Researcher: The target is bacterial pyridoxine/pyridoxamine 5'-phosphate oxidase.

Target sequence: MDSIAQLRKNYTFGQLSETEVPLNPLNLFQVWFDQAVKAECPEPNSMTLATADASGNPSARIVLLKGADNAGFTFFTNYESQKGQELAARPHAALLFHWHELERQVRIKGIVERVSPAESDEYFHSRPASSRIGAWASPQSAEIPNREFLEEAEKRFTTDFGDKPPRPEHWGGYRLHPTEIEFWQGRPSRLHDRIHYQLEGSSWRIVRLAP

Starting minibinder: GWEAVLELLKELLDRINKKVPEEDKKEAKEYQAELKEIDDPYRASGGTDPDIQVNLKPLAAILKGFIRRLMRKYGDAFRDSMDRIEAIERRINQ

In silico complex, binder last:
């Protein structure tokens, strides 16, 4: 049995078979992500993050994926922004990747939690100095009087912190722990492939959905 | 038909493999192997494989990305390859 060769065959191209896809959806995600990078899809790590307030009213915006592994999908943001407030009240979210050039989507639902302060510190300090100062200068989502407010805050924090600003308490990472992941592959026939993974305990149930 | 598109892709990849520098030959050969994995089942089905277009589309996009990188590294030596893959991609996407 040539299981390694068969696994490569099952993951390399566009066809999706619910009996041949990887048992772990993060493995399929990694294959599709690598293909999006190789195809030079613009910003392949760009994803829509959908959140909801306490009343269930949804909001959405683009964020950038910074990590994807068996622990989940990681992104960094201002905890006091609209998305941060909504996740604090309702830690359920959806992620959507859209790779237009490949006619692909990845649709993810899950539970969100903050990453450790150590992990947030590590990522914060890996960023350019201007980005680190910007995290202090911008009260993301809040009303400000004008653009000059941001420019003046940037100057002040640059002066105050010099070359080593600490991470603001309001800035850090989230990890979405997936409970559902769907891989969507477009077809000319409009009978698109939809392979859905549902987390059940420590393993994944795999089904095909009607398009 | 799809036989013609497959032959154009084979010819394109053969041309790339003949002129790509050694450091890029491994990637070029990988795409040849991937095309064969699409072509063999298609031919075995007698040209009736319903998955042919859905399999060719991502391969063509990935190959276009590769040729774009070759153009950035080696210049206009791969301009003809880019023109060819764009024409093939148009046929795949109809």
């Amino acid at each position: 049995m040539d299981s390694i060769a068969q696994l490569r065959k099952n993951y390399t191209f566009g066809q999706l078979s619910e009996t041949e896809v990887p048992l772990n959806p993060l493995n399929l995600f990694q294959v599709w992500f690598d293909q999006a990078v190789k195809a030079e899809c613009p910003e392949p790590n760009s994803m829509t993050l959908a959140t909801a307030d306490a009343s269930g009213n949804p909001s959405a915006r683009i964020v950038l994926l910074k990590g994807a592994d068996n622990a989940g999908f990681t992104f960094f943001t201002n905890y006091e922004s609209q998305k941060g407030q909504e996740l604090a009240a309702r830690p359920h979210a959806a992620l959507l990747f859209h790779w237009h050039e490949l006619e692909r989507q990845v649709r993810i639902k899950g539970i969100v939690e903050r990453v450790s302060p150590a992990e947030s510190d590590e990522y914060f300090h890996s960023r350019p100095a201007s980005s680190r100062i910007g995290a202090w200068a911008s009260p993301q989502s809040a009303e400000i009087p004008n653009r000059e407010f941001l420019e003046e805050a940037e100057k002040r924090f640059t002066t105050d912190f010099g070359d080593k600003p600490p991470r603001p308490e309001h800035w850090g990472g989230y990890r979405l722990h997936p409970t559902e992941i769907e891989f969507w592959q477009g077809r000319p026939s409009r009978l698109h492939d939809r392979i859905h993974y549902q987390l059940e305990g420590s393993s994944w149930r795999i089904v095909r959905l009607a398009p | 038909g799809w036989e013609a598109v497959l032959e154009l892709l084979k010819e394109l990849l053969d041309r790339i493999n003949k002129k790509v520098p050694e450091e890029d030959k491994k990637e070029a050969k990988e795409y040849q192997a991937e095309l064969k994995e699409i072509d063999d089942p298609y031919r075995a089905s007698g040209g009736t494989d319903p998955d042919i277009q859905v399999n060719l589309k991502p391969l063509a996009a990935i190959l276009k990305g590769f040729i774009r990188r070759l153009m950035r590294k080696y210049g206009d030596a791969f301009r003809d390859s880019m023109d060819r893959i764009e024409a093939i991609e148009r046929r795949i996407n109809q």

Modeller: Every structure and outcome here is a prediction, and none comes from a binding measurement.

Researcher: How does N55T+A61I+R69Q, in the binder's third helix, fare?

Modeller: It scores below the starting design, which remains the incumbent. Binder Asn55 originally rests on target Phe13 and hydrogen-bonds to the Gln15 backbone, while Arg69 engages the target's Lys38 backbone and Glu40. Ala61 makes only glancing contact. The candidate has no reliable placement; shortening one polar side chain and neutralizing another may both contribute.

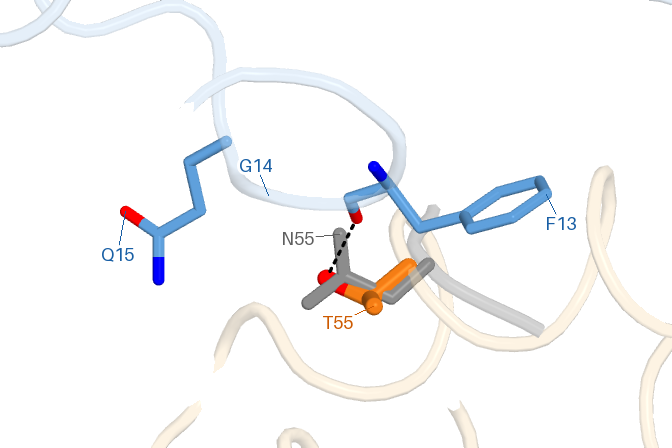
N55T is shown near target Phe13, Gly14 and Gln15, with the old side chain gray, the new one orange and target residues blue. These views use one predicted model apiece and draw its polar contacts as dashes; some don't hold up in repeat predictions, and the text doesn't count them.

Researcher: What about K57I+R68Q+R72G, on the same helix?

Modeller: That scores far below the incumbent. It removes three salt bridges, from Lys57 to target Glu103 and from both arginines to target Glu40. No clear binding mode emerges, plausibly because those acidic residues lose their positive partners.

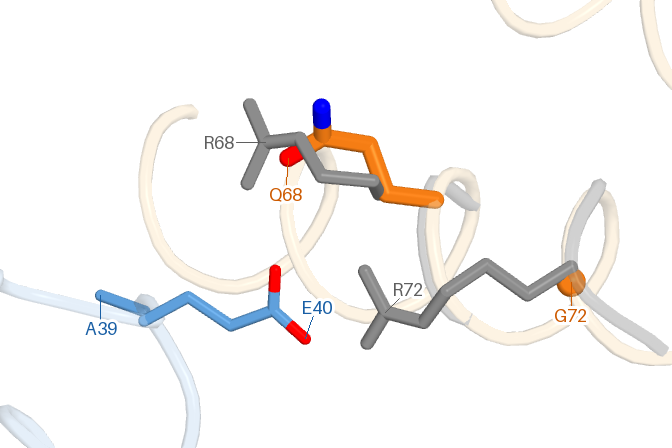
R68Q+R72G is overlaid on the earlier pose beside target Ala39 and Glu40.

Researcher: And E34I+E37D+G65N, spanning the second and third helices?

Modeller: This candidate scores far below the incumbent and cannot be placed with certainty. Binder Glu34 had lain against target Phe13, Glu37 had grazed target Lys9, and Gly65 had skimmed target Lys38 and Glu40. Adding a side chain at 65 might crowd the interface, but its effect is not isolated.

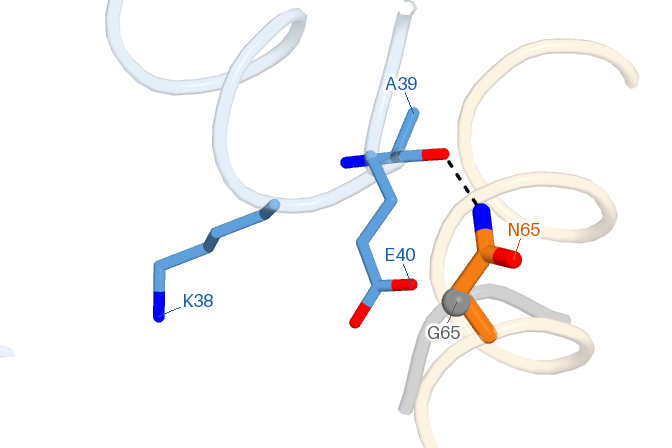
G65N appears with target Lys38, Ala39 and Glu40.

Researcher: What does N55M+I62P+R72M do?

Modeller: It scores far below the incumbent, with no dependable pose. Ile62 had covered the target's Gln35, Lys38 and Ala39, and proline, lacking a backbone amide hydrogen, may distort the helix there. The methionines can reproduce neither Asn55's hydrogen bond nor Arg72's salt bridge.

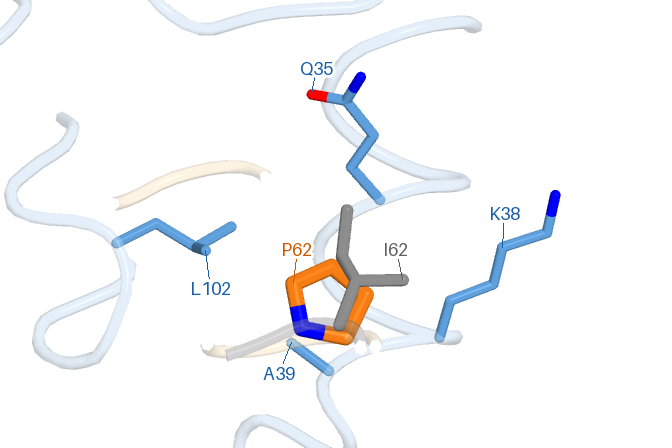
I62P is superimposed on the earlier pose near target Gln35, Lys38 and Ala39.

Researcher: How about P50E+I62M+F66L, all in the third helix?

Modeller: It scores far above the starting design and becomes the incumbent, carrying all three substitutions forward. Where Pro50 only brushed target Arg187, Glu50 hydrogen-bonds to target Ser189. Met62 keeps the packing against target Gln35 and Lys38 but drops Ala39, and Leu66, like the phenylalanine, scarcely reaches Lys38. Elsewhere, binder Val54 gains target Gln15 and binder Leu59 leaves target Phe13. A carboxylate suited to the polar, arginine-bearing loop is a plausible explanation, though the credit cannot be divided.

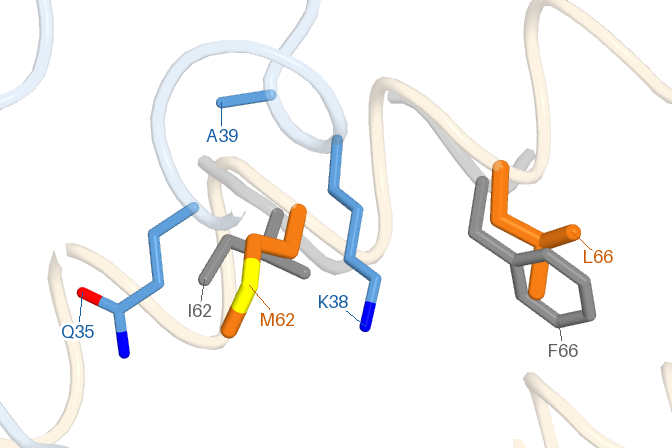
I62M+F66L is drawn with target Gln35, Lys38 and Ala39.

Researcher: What happens with E50S+N55D+G65S?

Modeller: The candidate scores far below the new incumbent, and its placement is unresolved. Serine at 50 may be too short to reach target Ser189. In the incumbent, Asn55 hydrogen-bonds to the target's Gly14 and Gln15, and aspartate cannot donate such bonds. Ser65 also adds bulk close to the target.

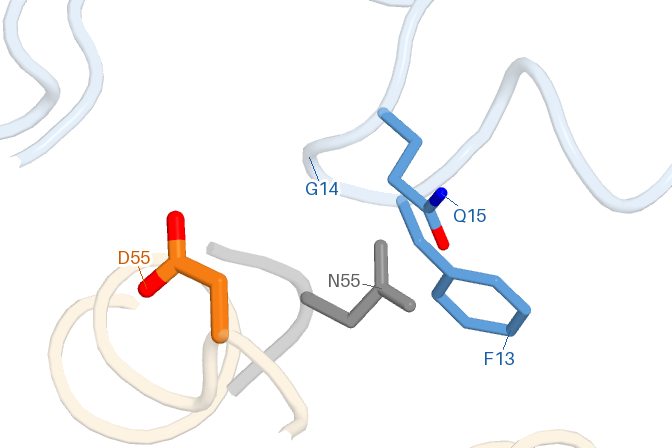
N55D is laid over the earlier pose beside target Phe13, Gly14 and Gln15.

Researcher: And E50Y+R68Q+R72M?

Modeller: This scores far below the incumbent too. It replaces the glutamate that bonds to target Ser189 and removes two charges paired with target Glu40. No convincing complex is predicted, perhaps because both ends of the contacting helix lose polar anchors.

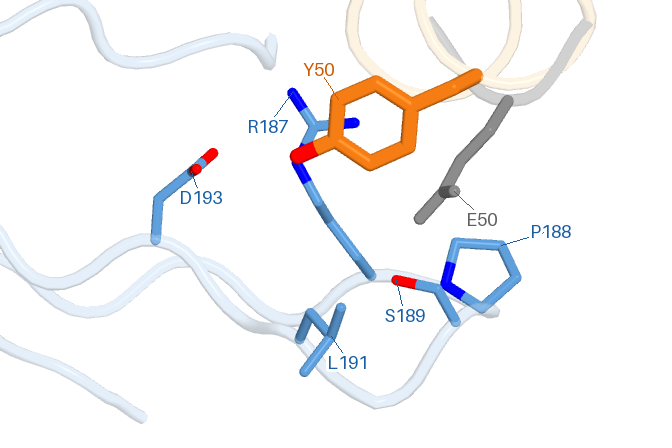
E50Y is overlaid on the earlier pose near target Arg187, Pro188 and Ser189.

Researcher: Where does D51N+N55K+A61Q land?

Modeller: Far below the incumbent. Asn51 still lies against target Gln15, but has a hydrogen bond to Arg187 where aspartate had a salt bridge. Lys55 keeps target Phe13 while losing the hydrogen bonds to Gly14 and Gln15. Gln61 packs more fully on target Leu102 than alanine did, yet binder Val54, Pro58 and Arg68 each lose a contact. The added packing apparently cannot offset the thinner polar network.

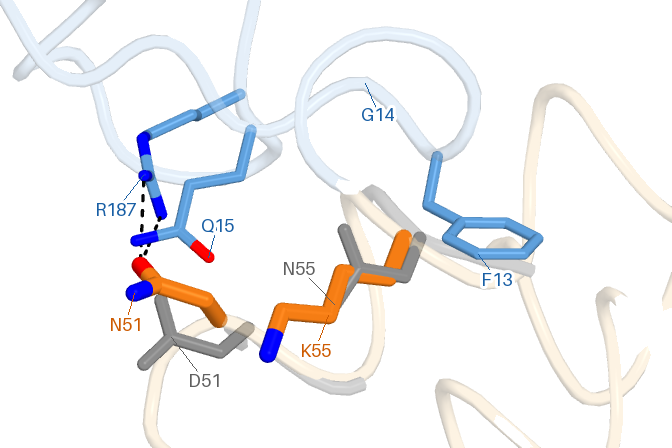
D51N+N55K is shown with target Phe13, Gly14, Gln15 and Arg187.

Researcher: What comes of Y31S+K57S+R72K?

Modeller: It scores far below the incumbent, without a trustworthy pose. Tyr31, in the second helix, had only skimmed target Lys38. Ser57 gives up the length and charge that engaged target Glu103, a likely cost. Lys72 stays positive but may not meet target Glu40 as arginine does.

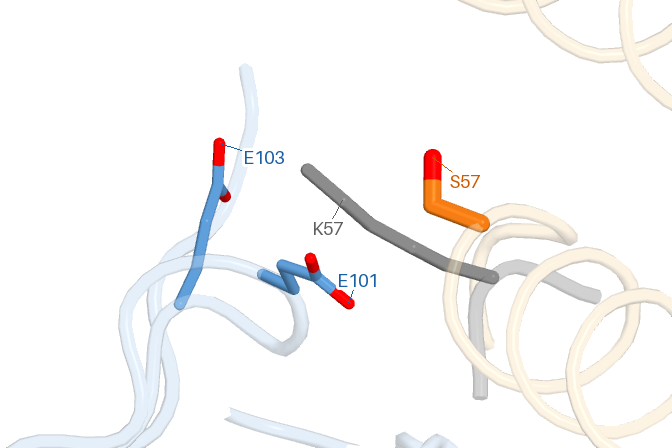
K57S is superimposed on the earlier pose with target Glu101 and Glu103.

Researcher: How does Y31L+A61F+L66V compare?

Modeller: It scores far below the incumbent and finds no clear placement. All three original residues touch the target only lightly, so lost contacts explain little. Phenylalanine may be too large for Ala61's place beside target Ala39 and Leu102.

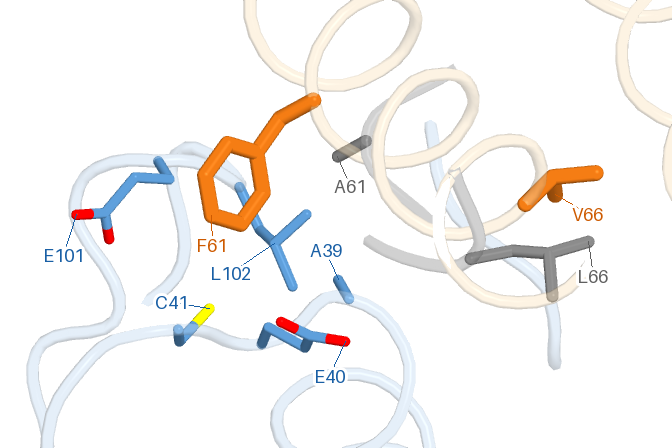
A61F+L66V appears near target Ala39, Glu40, Glu101 and Leu102.

Researcher: And E50G+D51N+R69Q?

Modeller: That scores far below the incumbent, with the binding geometry left uncertain. Three charged binder residues become neutral: Glu50 and Asp51, which held target Ser189 and Arg187, and Arg69, which held target Lys38 and Glu40. Poorer charge matching at both patches is a reasonable inference.

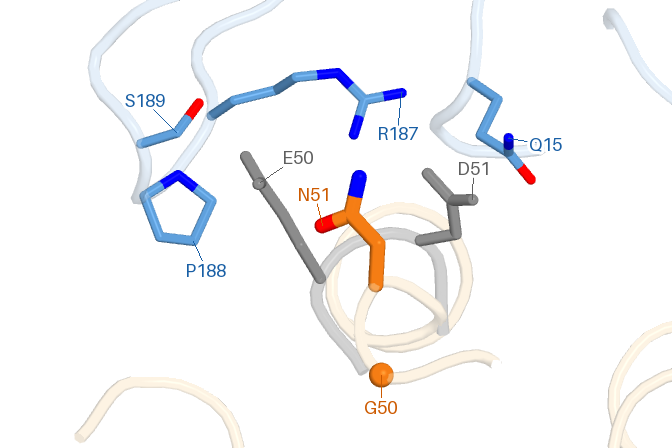
E50G+D51N is laid over the earlier pose near target Gln15, Arg187 and Ser189.

Researcher: What is the result for Y31L+E50N+K57R?

Modeller: The candidate scores below the incumbent. Neither Leu31 nor Asn50 keeps a steady contact, so the bond to target Ser189 disappears. Arg57 preserves the salt bridge to target Glu103 without lysine's packing. A hydrogen bond from Asn55 to target Gln15 and Arg68's salt bridge also go, so several small losses may add up.

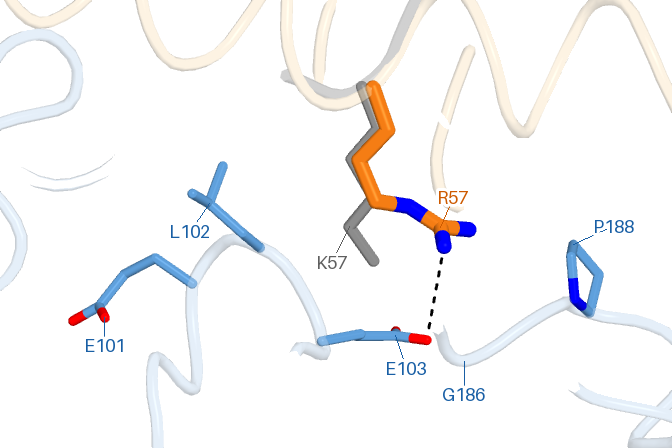
K57R is drawn with target Glu101, Leu102 and Glu103.

Researcher: What about E50L+D51F+R68Y?

Modeller: It scores far below the incumbent, and no reliable complex results. Hydrophobic side chains replace the acids that met target Ser189 and Arg187, and tyrosine cannot replace arginine's salt bridge to target Glu40. These polar patches probably get little in return.

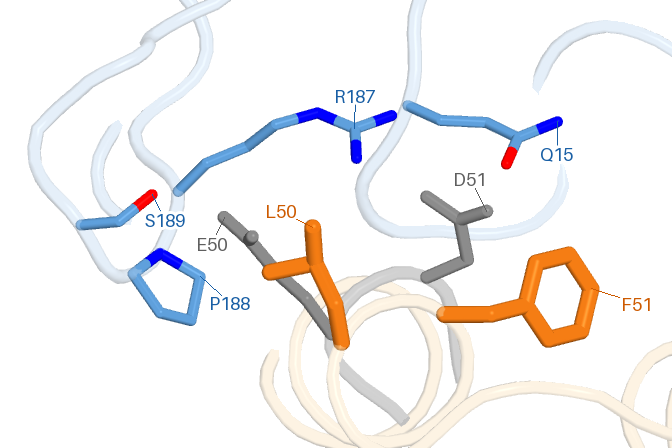
E50L+D51F is shown beside target Gln15, Arg187, Pro188 and Ser189.

Researcher: How does E50I+A61G+M62T do?

Modeller: This one scores far below the incumbent, with its position in doubt. Isoleucine's side chain cannot hydrogen-bond to target Ser189, and threonine has less reach than methionine toward target Gln35 and Lys38. Glycine and threonine may also destabilize the third helix.

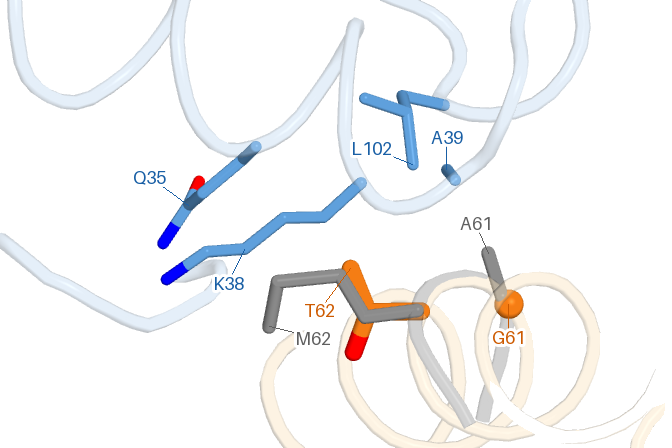
A61G+M62T is overlaid on the earlier pose near target Gln35, Lys38, Ala39 and Leu102.

Researcher: And I52L+P58L+R68K?

Modeller: It scores above the incumbent and replaces it, so all three substitutions stay. Pro58, in the third helix, had rested on target Gly14; Leu58 reaches target Phe13, Leu102 and Arg104. Lys68 lies against target Glu40 without the former salt bridge, and position 52 has no steady contact either way. Binder Met62 gains target Phe13, while Glu37 shifts from Phe13 to target Lys9. Val54's packing and Asn55's backbone-directed bond to target Gln15 are lost. Leucine filling a partly hydrophobic patch seems the likeliest benefit, although no candidate tests it alone.

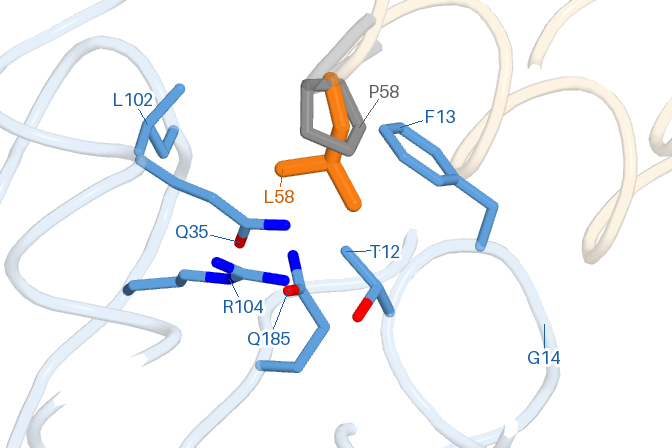
P58L appears among target Phe13, Gly14, Leu102 and Arg104.

Researcher: What does E27L+E34M+D51E give?

Modeller: A candidate that scores below the new incumbent. Position 27 still just grazes target Lys38, and Met34 meets target Phe13 as glutamate did. Glu51 rests on target Gln15 but loses aspartate's salt bridge to Arg187, suggesting that length matters as well as charge. New packing from Leu58 and Met62 onto target Gln35 and Lys38 does not appear to compensate.

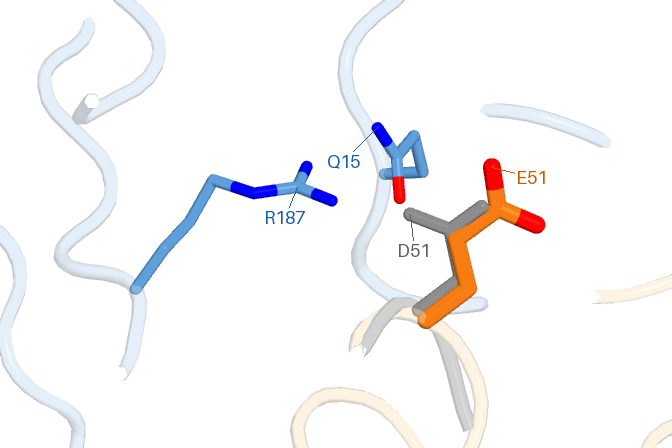
D51E is drawn with target Gln15 and Arg187.

Researcher: How about E3D+K36R+I38L, in the first and second helices?

Modeller: It scores above the incumbent, and all three substitutions are kept. Positions 3 and 36 have no lasting target contact before or after, and Leu38 sits on target Phe13 as isoleucine did. Binder Leu58 and Met62 gain target Gln35 and Lys38, respectively, while Glu37 loses target Lys9. The previous candidate makes the same gains, so the contacts do not clearly explain this result.

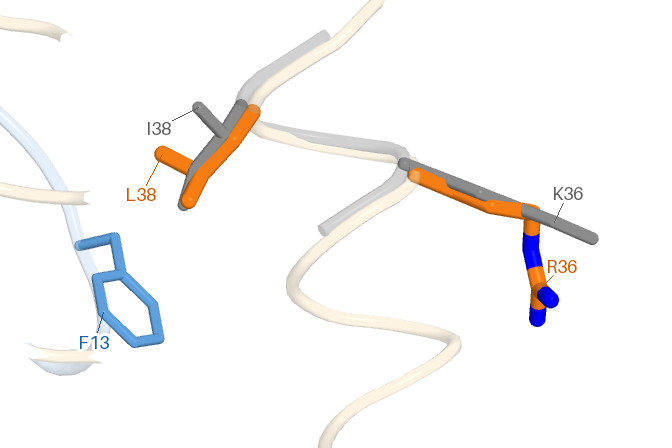
K36R+I38L is shown with target Phe13.

Researcher: Which design is best overall?

Modeller: The one combining P50E+I62M+F66L, I52L+P58L+R68K and E3D+K36R+I38L. It scores far above the start, with a confidently predicted interface.

Final sequence: GWDAVLELLKELLDRINKKVPEEDKKEAKEYQAELRELDDPYRASGGTDEDLQVNLKLLAAMLKGLIKRLMRKYGDAFRDSMDRIEAIERRINQ

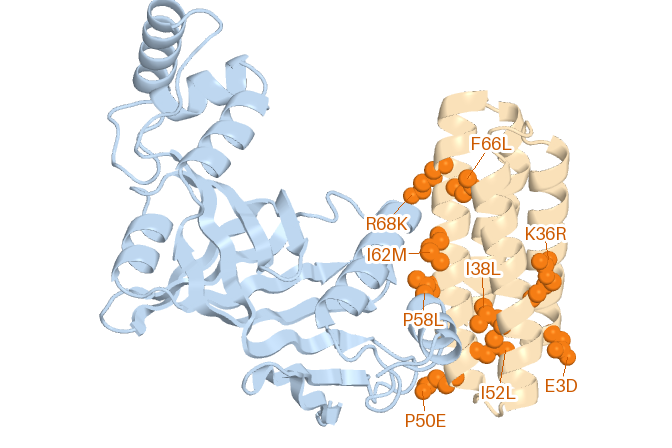
The whole final complex shows the target in pale blue, the binder in pale orange and side chains changed from the start as orange spheres.

Researcher: What does this target want from a binder?

Modeller: The predictions favor a helix with a hydrophobic middle and charged ends. In the middle, binder Leu58, Leu59 and Met62 gather around target Phe13, joined by Glu34 and Leu38 from the second helix. Leu58 also reaches target Gln35, Leu102 and Arg104, and Asn55 supplies a neutral amide for the target's Gly14 backbone.

At one end, the favored residues are acidic: Glu50 for target Arg187 and Ser189, and the shorter Asp51 for target Arg187 and Gln15. Nearby, binder Gln53 and Val54 cover target Pro188 and Gln185, and Lys57 pairs with target Glu103. At the other end, Arg69 and Arg72 form salt bridges with target Glu40, with Lys68 alongside.

Because the substitutions come in groups, each preference is an inference. With that limit, the predictions argue against neutralizing these charges, replacing Asn55, adding bulk at 61 or 65, and putting proline or threonine at 62.